Researcher: The target is asparagine synthetase B from Bacteroidota, possibly a single domain of it, and the site is made almost entirely of loops. The binder is an antibody Fv, numbered sequentially along each chain.

Target: MRAIIKSAAMVVAAMTISVNAFGQEAKKPASPAMTATGKIKDANITIAYSSPSVKERKVWGELVPYNKVWRAGANDATTFETSKDITVEGKKLPAGKYSFFLIPRESGTWTAVFNKEAKQWGSYDYKEASDAVRVEVKTKTLPAKQEALVYKINKNGFTIDWDKVSVPVEIK

Starting design: VH: QITLKESGPTLVKPTQTLTLTCTVSGFSLTWYPVNWIRQPPGKALEWLGVIRYDGSTKYNAAFMSRLTITKDNSKNQVVLTMNNMDPVDTATYYCARSTDSVYRFPLDYWGQGTLVTVSS VL: DIQMTQSPSSLSASVGDRVTITCKASQDIVKNLAWYQQKPGKAPKLLIYDTRIRETGVPDRFSGSGYGTDFTFTISSLQPEDIATYFCQQYDEISFTFGQGTKLEIK

Predicted complex (target, then binder):
Amino acid sequence: MRAIIKSAAMVVAAMTISVNAFGQEAKKPASPAMTATGKIKDANITIAYSSPSVKERKVWGELVPYNKVWRAGANDATTFETSKDITVEGKKLPAGKYSFFLIPRESGTWTAVFNKEAKQWGSYDYKEASDAVRVEVKTKTLPAKQEALVYKINKNGFTIDWDKVSVPVEIK
Amino acid sequence: QITLKESGPTLVKPTQTLTLTCTVSGFSLTWYPVNWIRQPPGKALEWLGVIRYDGSTKYNAAFMSRLTITKDNSKNQVVLTMNNMDPVDTATYYCARSTDSVYRFPLDYWGQGTLVTVSS
Amino acid sequence: DIQMTQSPSSLSASVGDRVTITCKASQDIVKNLAWYQQKPGKAPKLLIYDTRIRETGVPDRFSGSGYGTDFTFTISSLQPEDIATYFCQQYDEISFTFGQGTKLEIK
């Protein structure tokens, strides 16, 4: 069964419009907070992220540099939580909550990183010594541009789609 | 219109505690971090620290033993508290907002600053 | 901390001149460098971020270039209103650090 993932598309609850004491309407963030949820076998997966838009910018190699650790989102680090031990691209990841990063590469083989320090501001506090799992993932080219970054959970793992790149991460 | 404005005393005696308030408008403290930066006369700007939307903080290691940044989201206020002031702490103090960003966070809006003199 | 060495510390130029200011980082900061303009008695204003991207409303005579450790800020044709102090800033790593500034004057 696909433990999908429609719930990710339906959970856009982080943005509200409020009026402060001086009658000034607060502006929504440019990169809204999102949550993707799903189930892979017996494991409940929750991914919390902020979803940036391309906005006519050059993304790969410019907005997001190659060969550098990137939060795979905007603002605060993306978090990945699993209720059970899982296997990510052939490596074991214990149950728990992690921060999730990508290292983009021009070659199209990227690194996916699960880090034990779940709460981080972007990748400013990133320490490789705190990595639980590092795996290589092969990217795919999307047929049409994905304007807003999106995480999707399916029966085989999850994907990150943004701009013209899809990053599939296998989970068993 | 995004604005930040620093307020507080302009004269502080050595050993006293400095308290400065940054009042913000045009954005929510629940969505954007606010930084404190100072500039001693004739010297480079020094970053002091940041408070993020969830209230967590990061401080410059050189100041962290005497520095506290707090906020009140409902009052649109960010407060800098700096203990044990010394004449070398005489500077113009600024608050500045971190931008919404994908990779790293430049400072997109600054207050005009307030000069704090520390002398007996 | 990453040291930012900015040069020159002061500069006099004529209206219409091309002005160049440099900033060197003590370690690789990729492209995470901003340039600010501060006119006397006013708040610093972000001109350029991510090395070369102009903030909204900034005239195209202002530009930036570089990668890694060596960065350049250029005013292609100096205007009278460009009298200010200019700072570079790295934001690749906390703590954020700044160049000492360049005071630009019209001669």

Modeller: Every structure and effect here is computed, not measured. I call binder residues heavy or light; all others belong to the target.

Researcher: Heavy V50, in CDR-H2, rests against target W121. How does the heavy V50->W variant bind compared with the start?

Modeller: It is predicted to bind more weakly. The tryptophan reaches W121 and Y124, but light I94 loses W121, which suggests crowding. The start remains the working design.

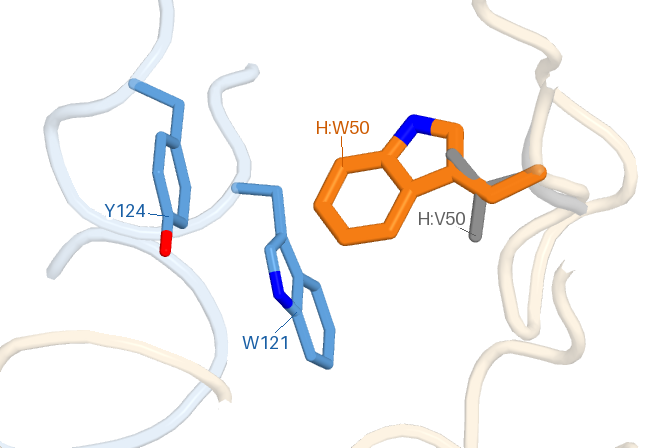
Heavy V50->W beside target W121 and Y124, with the old side chain gray, the new one orange and target residues blue. Here and below, any dashes link polar atoms that lie close in one sampled model; the text counts only contacts that most of the models share.

Researcher: Heavy V102, in CDR-H3, sits in a pocket of target P52, L63, W70 and W162, its backbone hydrogen-bonded to W70 and R71. What is the outcome of heavy V102->I?

Modeller: Impaired binding is predicted, so valine stays. Isoleucine makes the same contacts, which leaves the drop unexplained.

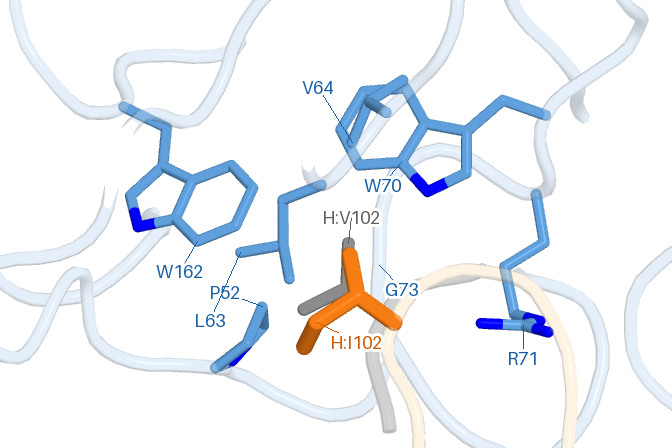
Heavy V102->I among target P52, L63, W70 and W162.

Researcher: Heavy K58 forms a salt bridge with target D125, and the backbone of heavy S101 hydrogen-bonds to N75. Do heavy K58->N and S101->V leave binding intact?

Modeller: No, predicted binding falls sharply, and the complex has no reliable arrangement. Losing the charge pair or straining the loop with a branched side chain could each be responsible.

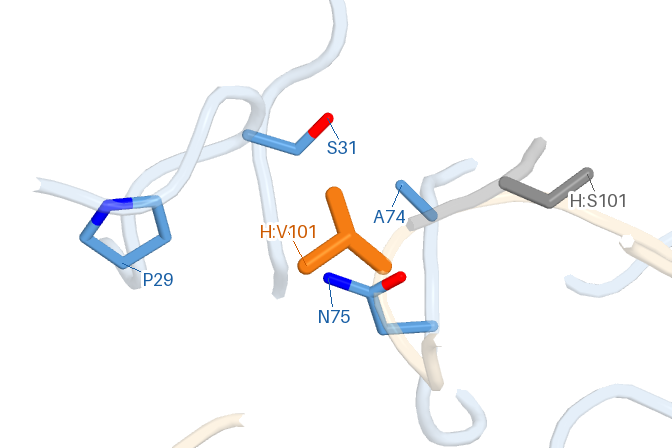
Heavy S101->V, laid onto the earlier pose, near target A74 and N75.

Researcher: Heavy R52, in CDR-H2, pairs with target D76 and leans on W121. Is heavy R52->P at least as good as the working design?

Modeller: Yes, its predicted binding is better, and it becomes the working design. Proline gives up the salt bridge but keeps W121, which heavy Y53 now also touches. Closer packing around that ring may outweigh the lost charge.

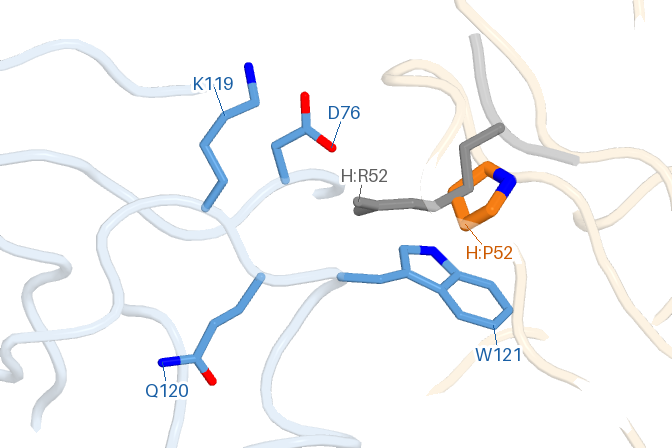
Heavy R52->P near target D76, K119 and W121.

Researcher: Heavy W31 now touches target T16 and P29. Heavy Y103 lies against P65 and K68, with a backbone hydrogen bond to R71. Is binding better or worse with heavy W31->D and Y103->T?

Modeller: Worse, in the prediction. The binder shifts, the aspartate finds no lasting partner, and the threonine touches V64 instead. Removing two aromatic rings probably costs packing, though their shares cannot be separated.

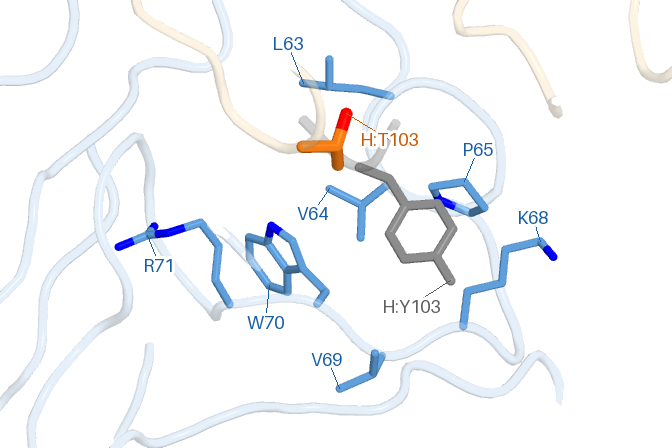
Heavy Y103->T near target V64, P65, K68 and R71.

Researcher: Heavy R104 hydrogen-bonds to target S123 and lies against Y124, which light E93 only grazes. What do heavy R104->G and light E93->S do to binding?

Modeller: They are predicted to impair it severely, leaving the binder's placement uncertain. Glycine removes the arginine's side-chain contacts and may loosen CDR-H3, but the light change could contribute.

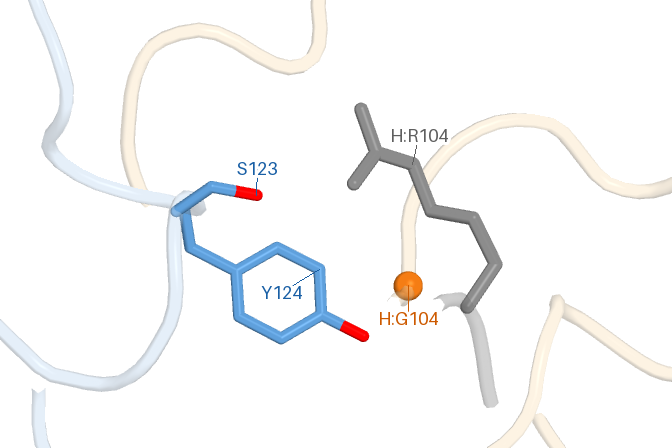
Heavy R104->G beside target S123 and Y124.

Researcher: Heavy F27, in CDR-H1, brushes target A26, and heavy S98, in CDR-H3, brushes W121. How does the variant with heavy F27->Y and S98->P compare?

Modeller: Its modelled binding is far weaker, with no dependable structure. Such light contacts hardly explain that. Proline may distort the loop's backbone, or the added hydroxyl may disturb the antibody's own packing.

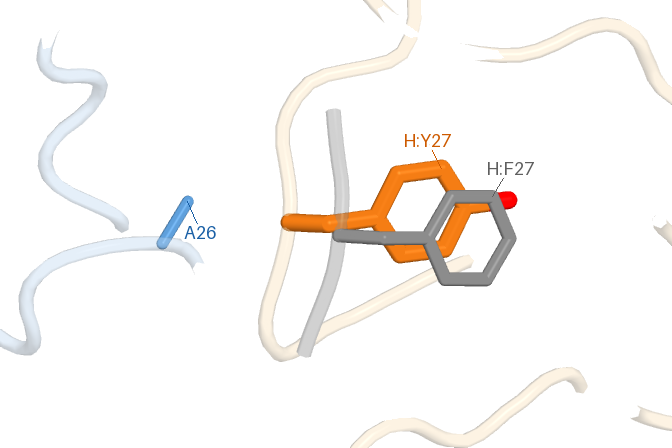
Heavy F27->Y, laid onto the earlier pose, near target A26.

Researcher: Heavy V102 still occupies the pocket of target P52, L63, W70 and W162. How would you characterise heavy V102->W?

Modeller: Greatly impaired binding is predicted, and no convincing complex forms. The indole ring is probably too large for the pocket.

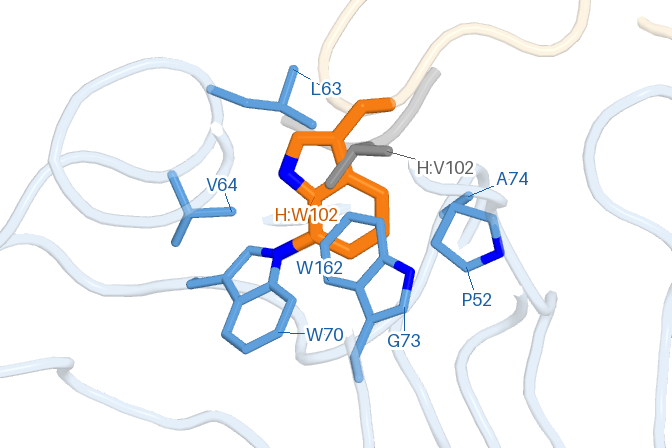
Heavy V102->W among target P52, L63, W70 and W162.

Researcher: Heavy D54 touches target K119, and heavy S101 holds N75 through its backbone. Does binding survive heavy D54->N and S101->K?

Modeller: No, it is predicted to suffer badly, and the new contacts cannot be trusted. Both changes make the binder more positive, which may be unwelcome near target K119 and R71.

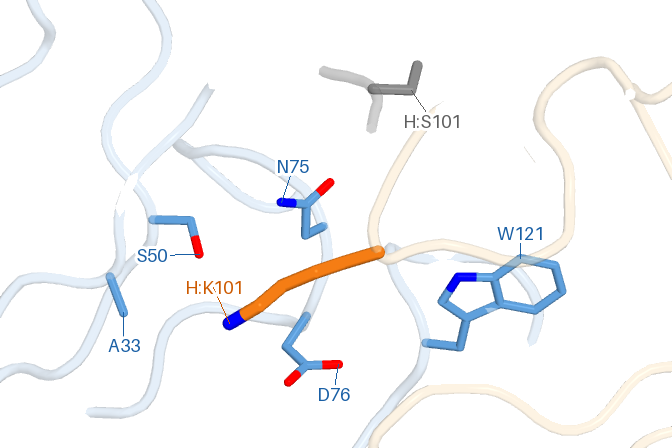
Heavy S101->K, laid onto the earlier pose, near target N75, D76 and W121.

Researcher: Heavy W31->M replaces the ring against target T16 and P29, and heavy V102->M replaces the valine in the pocket. Does this variant match the working design?

Modeller: No, its predicted binding falls far short, without a settled orientation. Long, flexible methionine may substitute poorly for a flat ring, a compact branched side chain, or both.

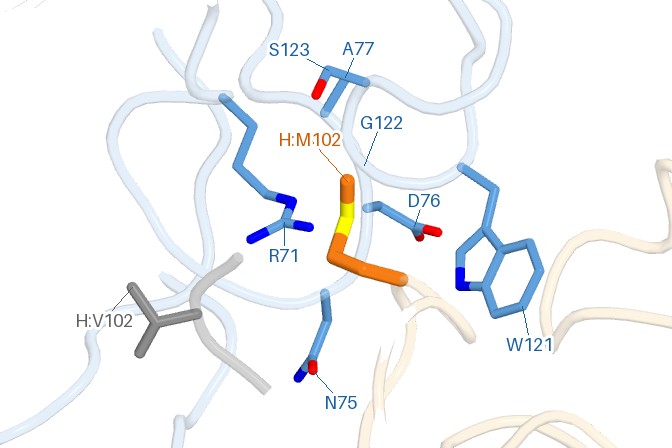
Heavy V102->M, laid onto the earlier pose, with target R71, N75 and W121.

Researcher: Heavy Y53 touches target N75, D76 and W121, hydrogen-bonding to the last, while light N32 has no stable target contact. Better or worse with heavy Y53->K and light N32->S?

Modeller: Better binding is predicted, and both changes enter the working design. The lysine forms a salt bridge with D76, while the serine remains unengaged. The charge pair is the likelier cause, though neither change is tested alone.

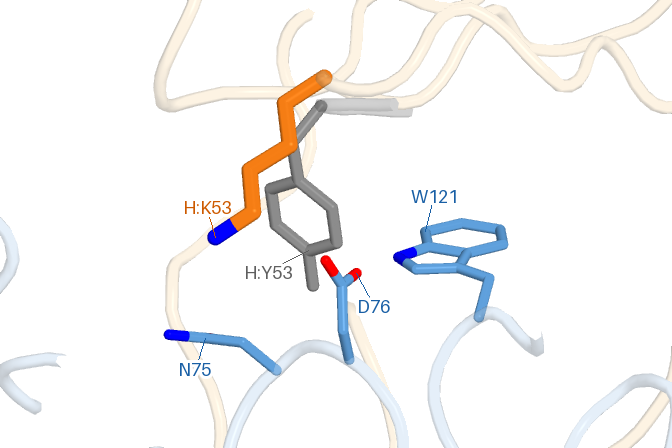
Heavy Y53->K near target N75, D76 and W121.

Researcher: Heavy T30 makes no consistent contact. Heavy R104 holds target S123 and Y124 but sits near the like charge of R71. What do heavy T30->L and R104->F do?

Modeller: They greatly weaken predicted binding. Leucine gains no partner, phenylalanine only skims P65, R71 and Y124, and heavy F105 loses its backbone hydrogen bond to Y124. The arginine's contacts seem to matter more than any repulsion, although the leucine cannot be excluded.

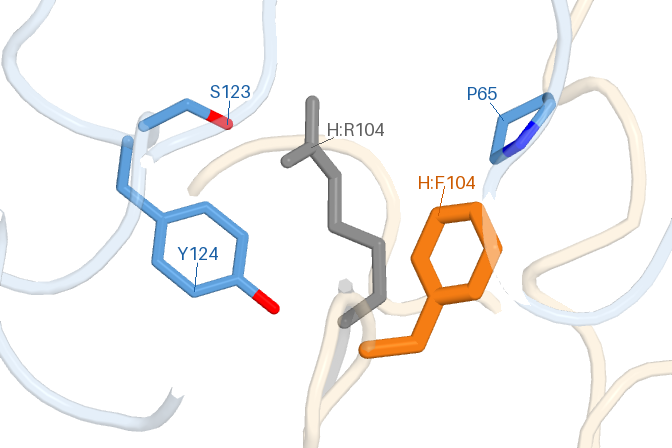
Heavy R104->F near target P65, S123 and Y124.

Researcher: Heavy P52 rests on target W121, and heavy V102 remains in its pocket. How does the variant with heavy P52->R and V102->I bind?

Modeller: More tightly, by the prediction, so it becomes the working design. Isoleucine keeps valine's contacts. Arginine touches W121 and now pairs with D125, perhaps because heavy K53 has taken D76. Heavy D54 and D100 gain salt bridges to target K119 and R71, respectively. Earlier comparisons favored proline and valine individually, so these positions appear to depend on their surroundings.

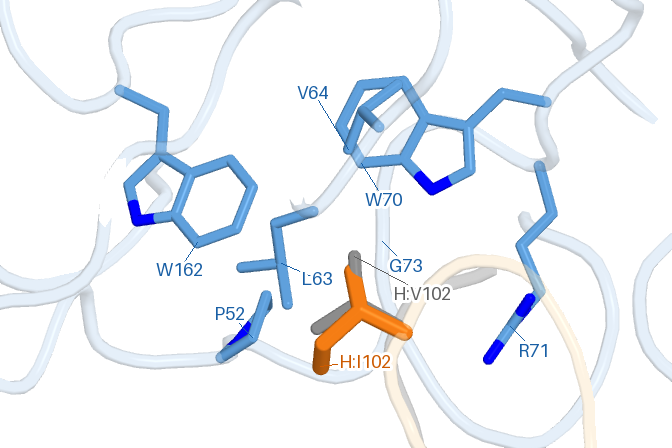
Heavy V102->I among target P52, L63, W70, R71 and W162.

Researcher: Heavy R104 still engages target S123 and Y124, and light K31 hydrogen-bonds to the backbone of E62 and L63. What is the outcome of heavy R104->G with light K31->R?

Modeller: Much weaker predicted binding, with no trustworthy placement. Every variant lacking heavy R104 fares badly, which points to that loss, although each carries a second change.

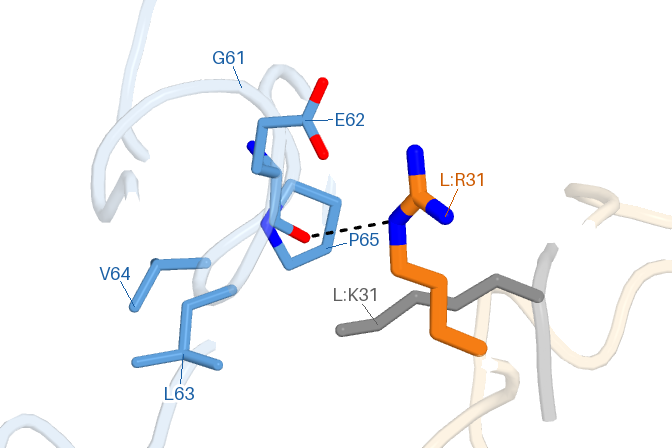
Light K31->R near target E62 and L63.

Researcher: Which design ranks highest overall?

Modeller: The one carrying heavy Y53->K, heavy V102->I and light N32->S, with arginine back at heavy position 52. It is predicted to bind far better than the start, through a confidently modelled interface.

Final design: VH: QITLKESGPTLVKPTQTLTLTCTVSGFSLTWYPVNWIRQPPGKALEWLGVIRKDGSTKYNAAFMSRLTITKDNSKNQVVLTMNNMDPVDTATYYCARSTDSIYRFPLDYWGQGTLVTVSS VL: DIQMTQSPSSLSASVGDRVTITCKASQDIVKSLAWYQQKPGKAPKLLIYDTRIRETGVPDRFSGSGYGTDFTFTISSLQPEDIATYFCQQYDEISFTFGQGTKLEIK

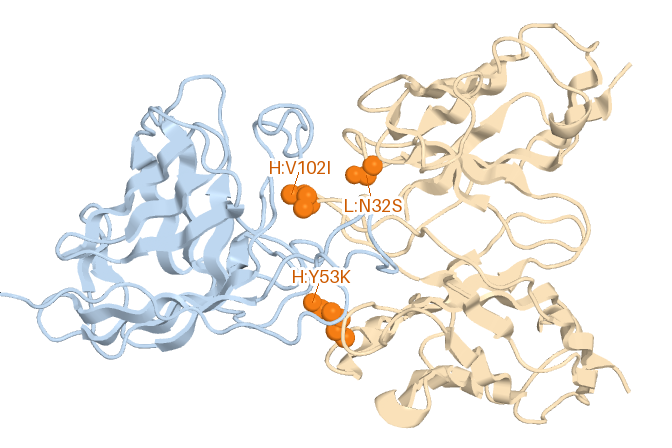
The whole final complex, target pale blue and binder pale orange, with side chains that differ from the start as orange spheres.

Researcher: What does this target want from a binder?

Modeller: The predictions favor nonpolar packing around target W121 and Y124, supplied by heavy F105, light I94 and light F96, with compact heavy P33 and V50 also against W121. Heavy position 102 suits valine or isoleucine, depending on context. Paired changes suggest keeping tyrosine at heavy 103 and arginine at heavy 104.

Around that core, they favor complementary charges: heavy R52, K53, D54 and D100 face target D125, D76, K119 and R71, while light D28 and R52 face target K68 and E62. They argue against bulky residues at heavy 50 and 102 and, less certainly, against proline at heavy 98 or replacing heavy S101.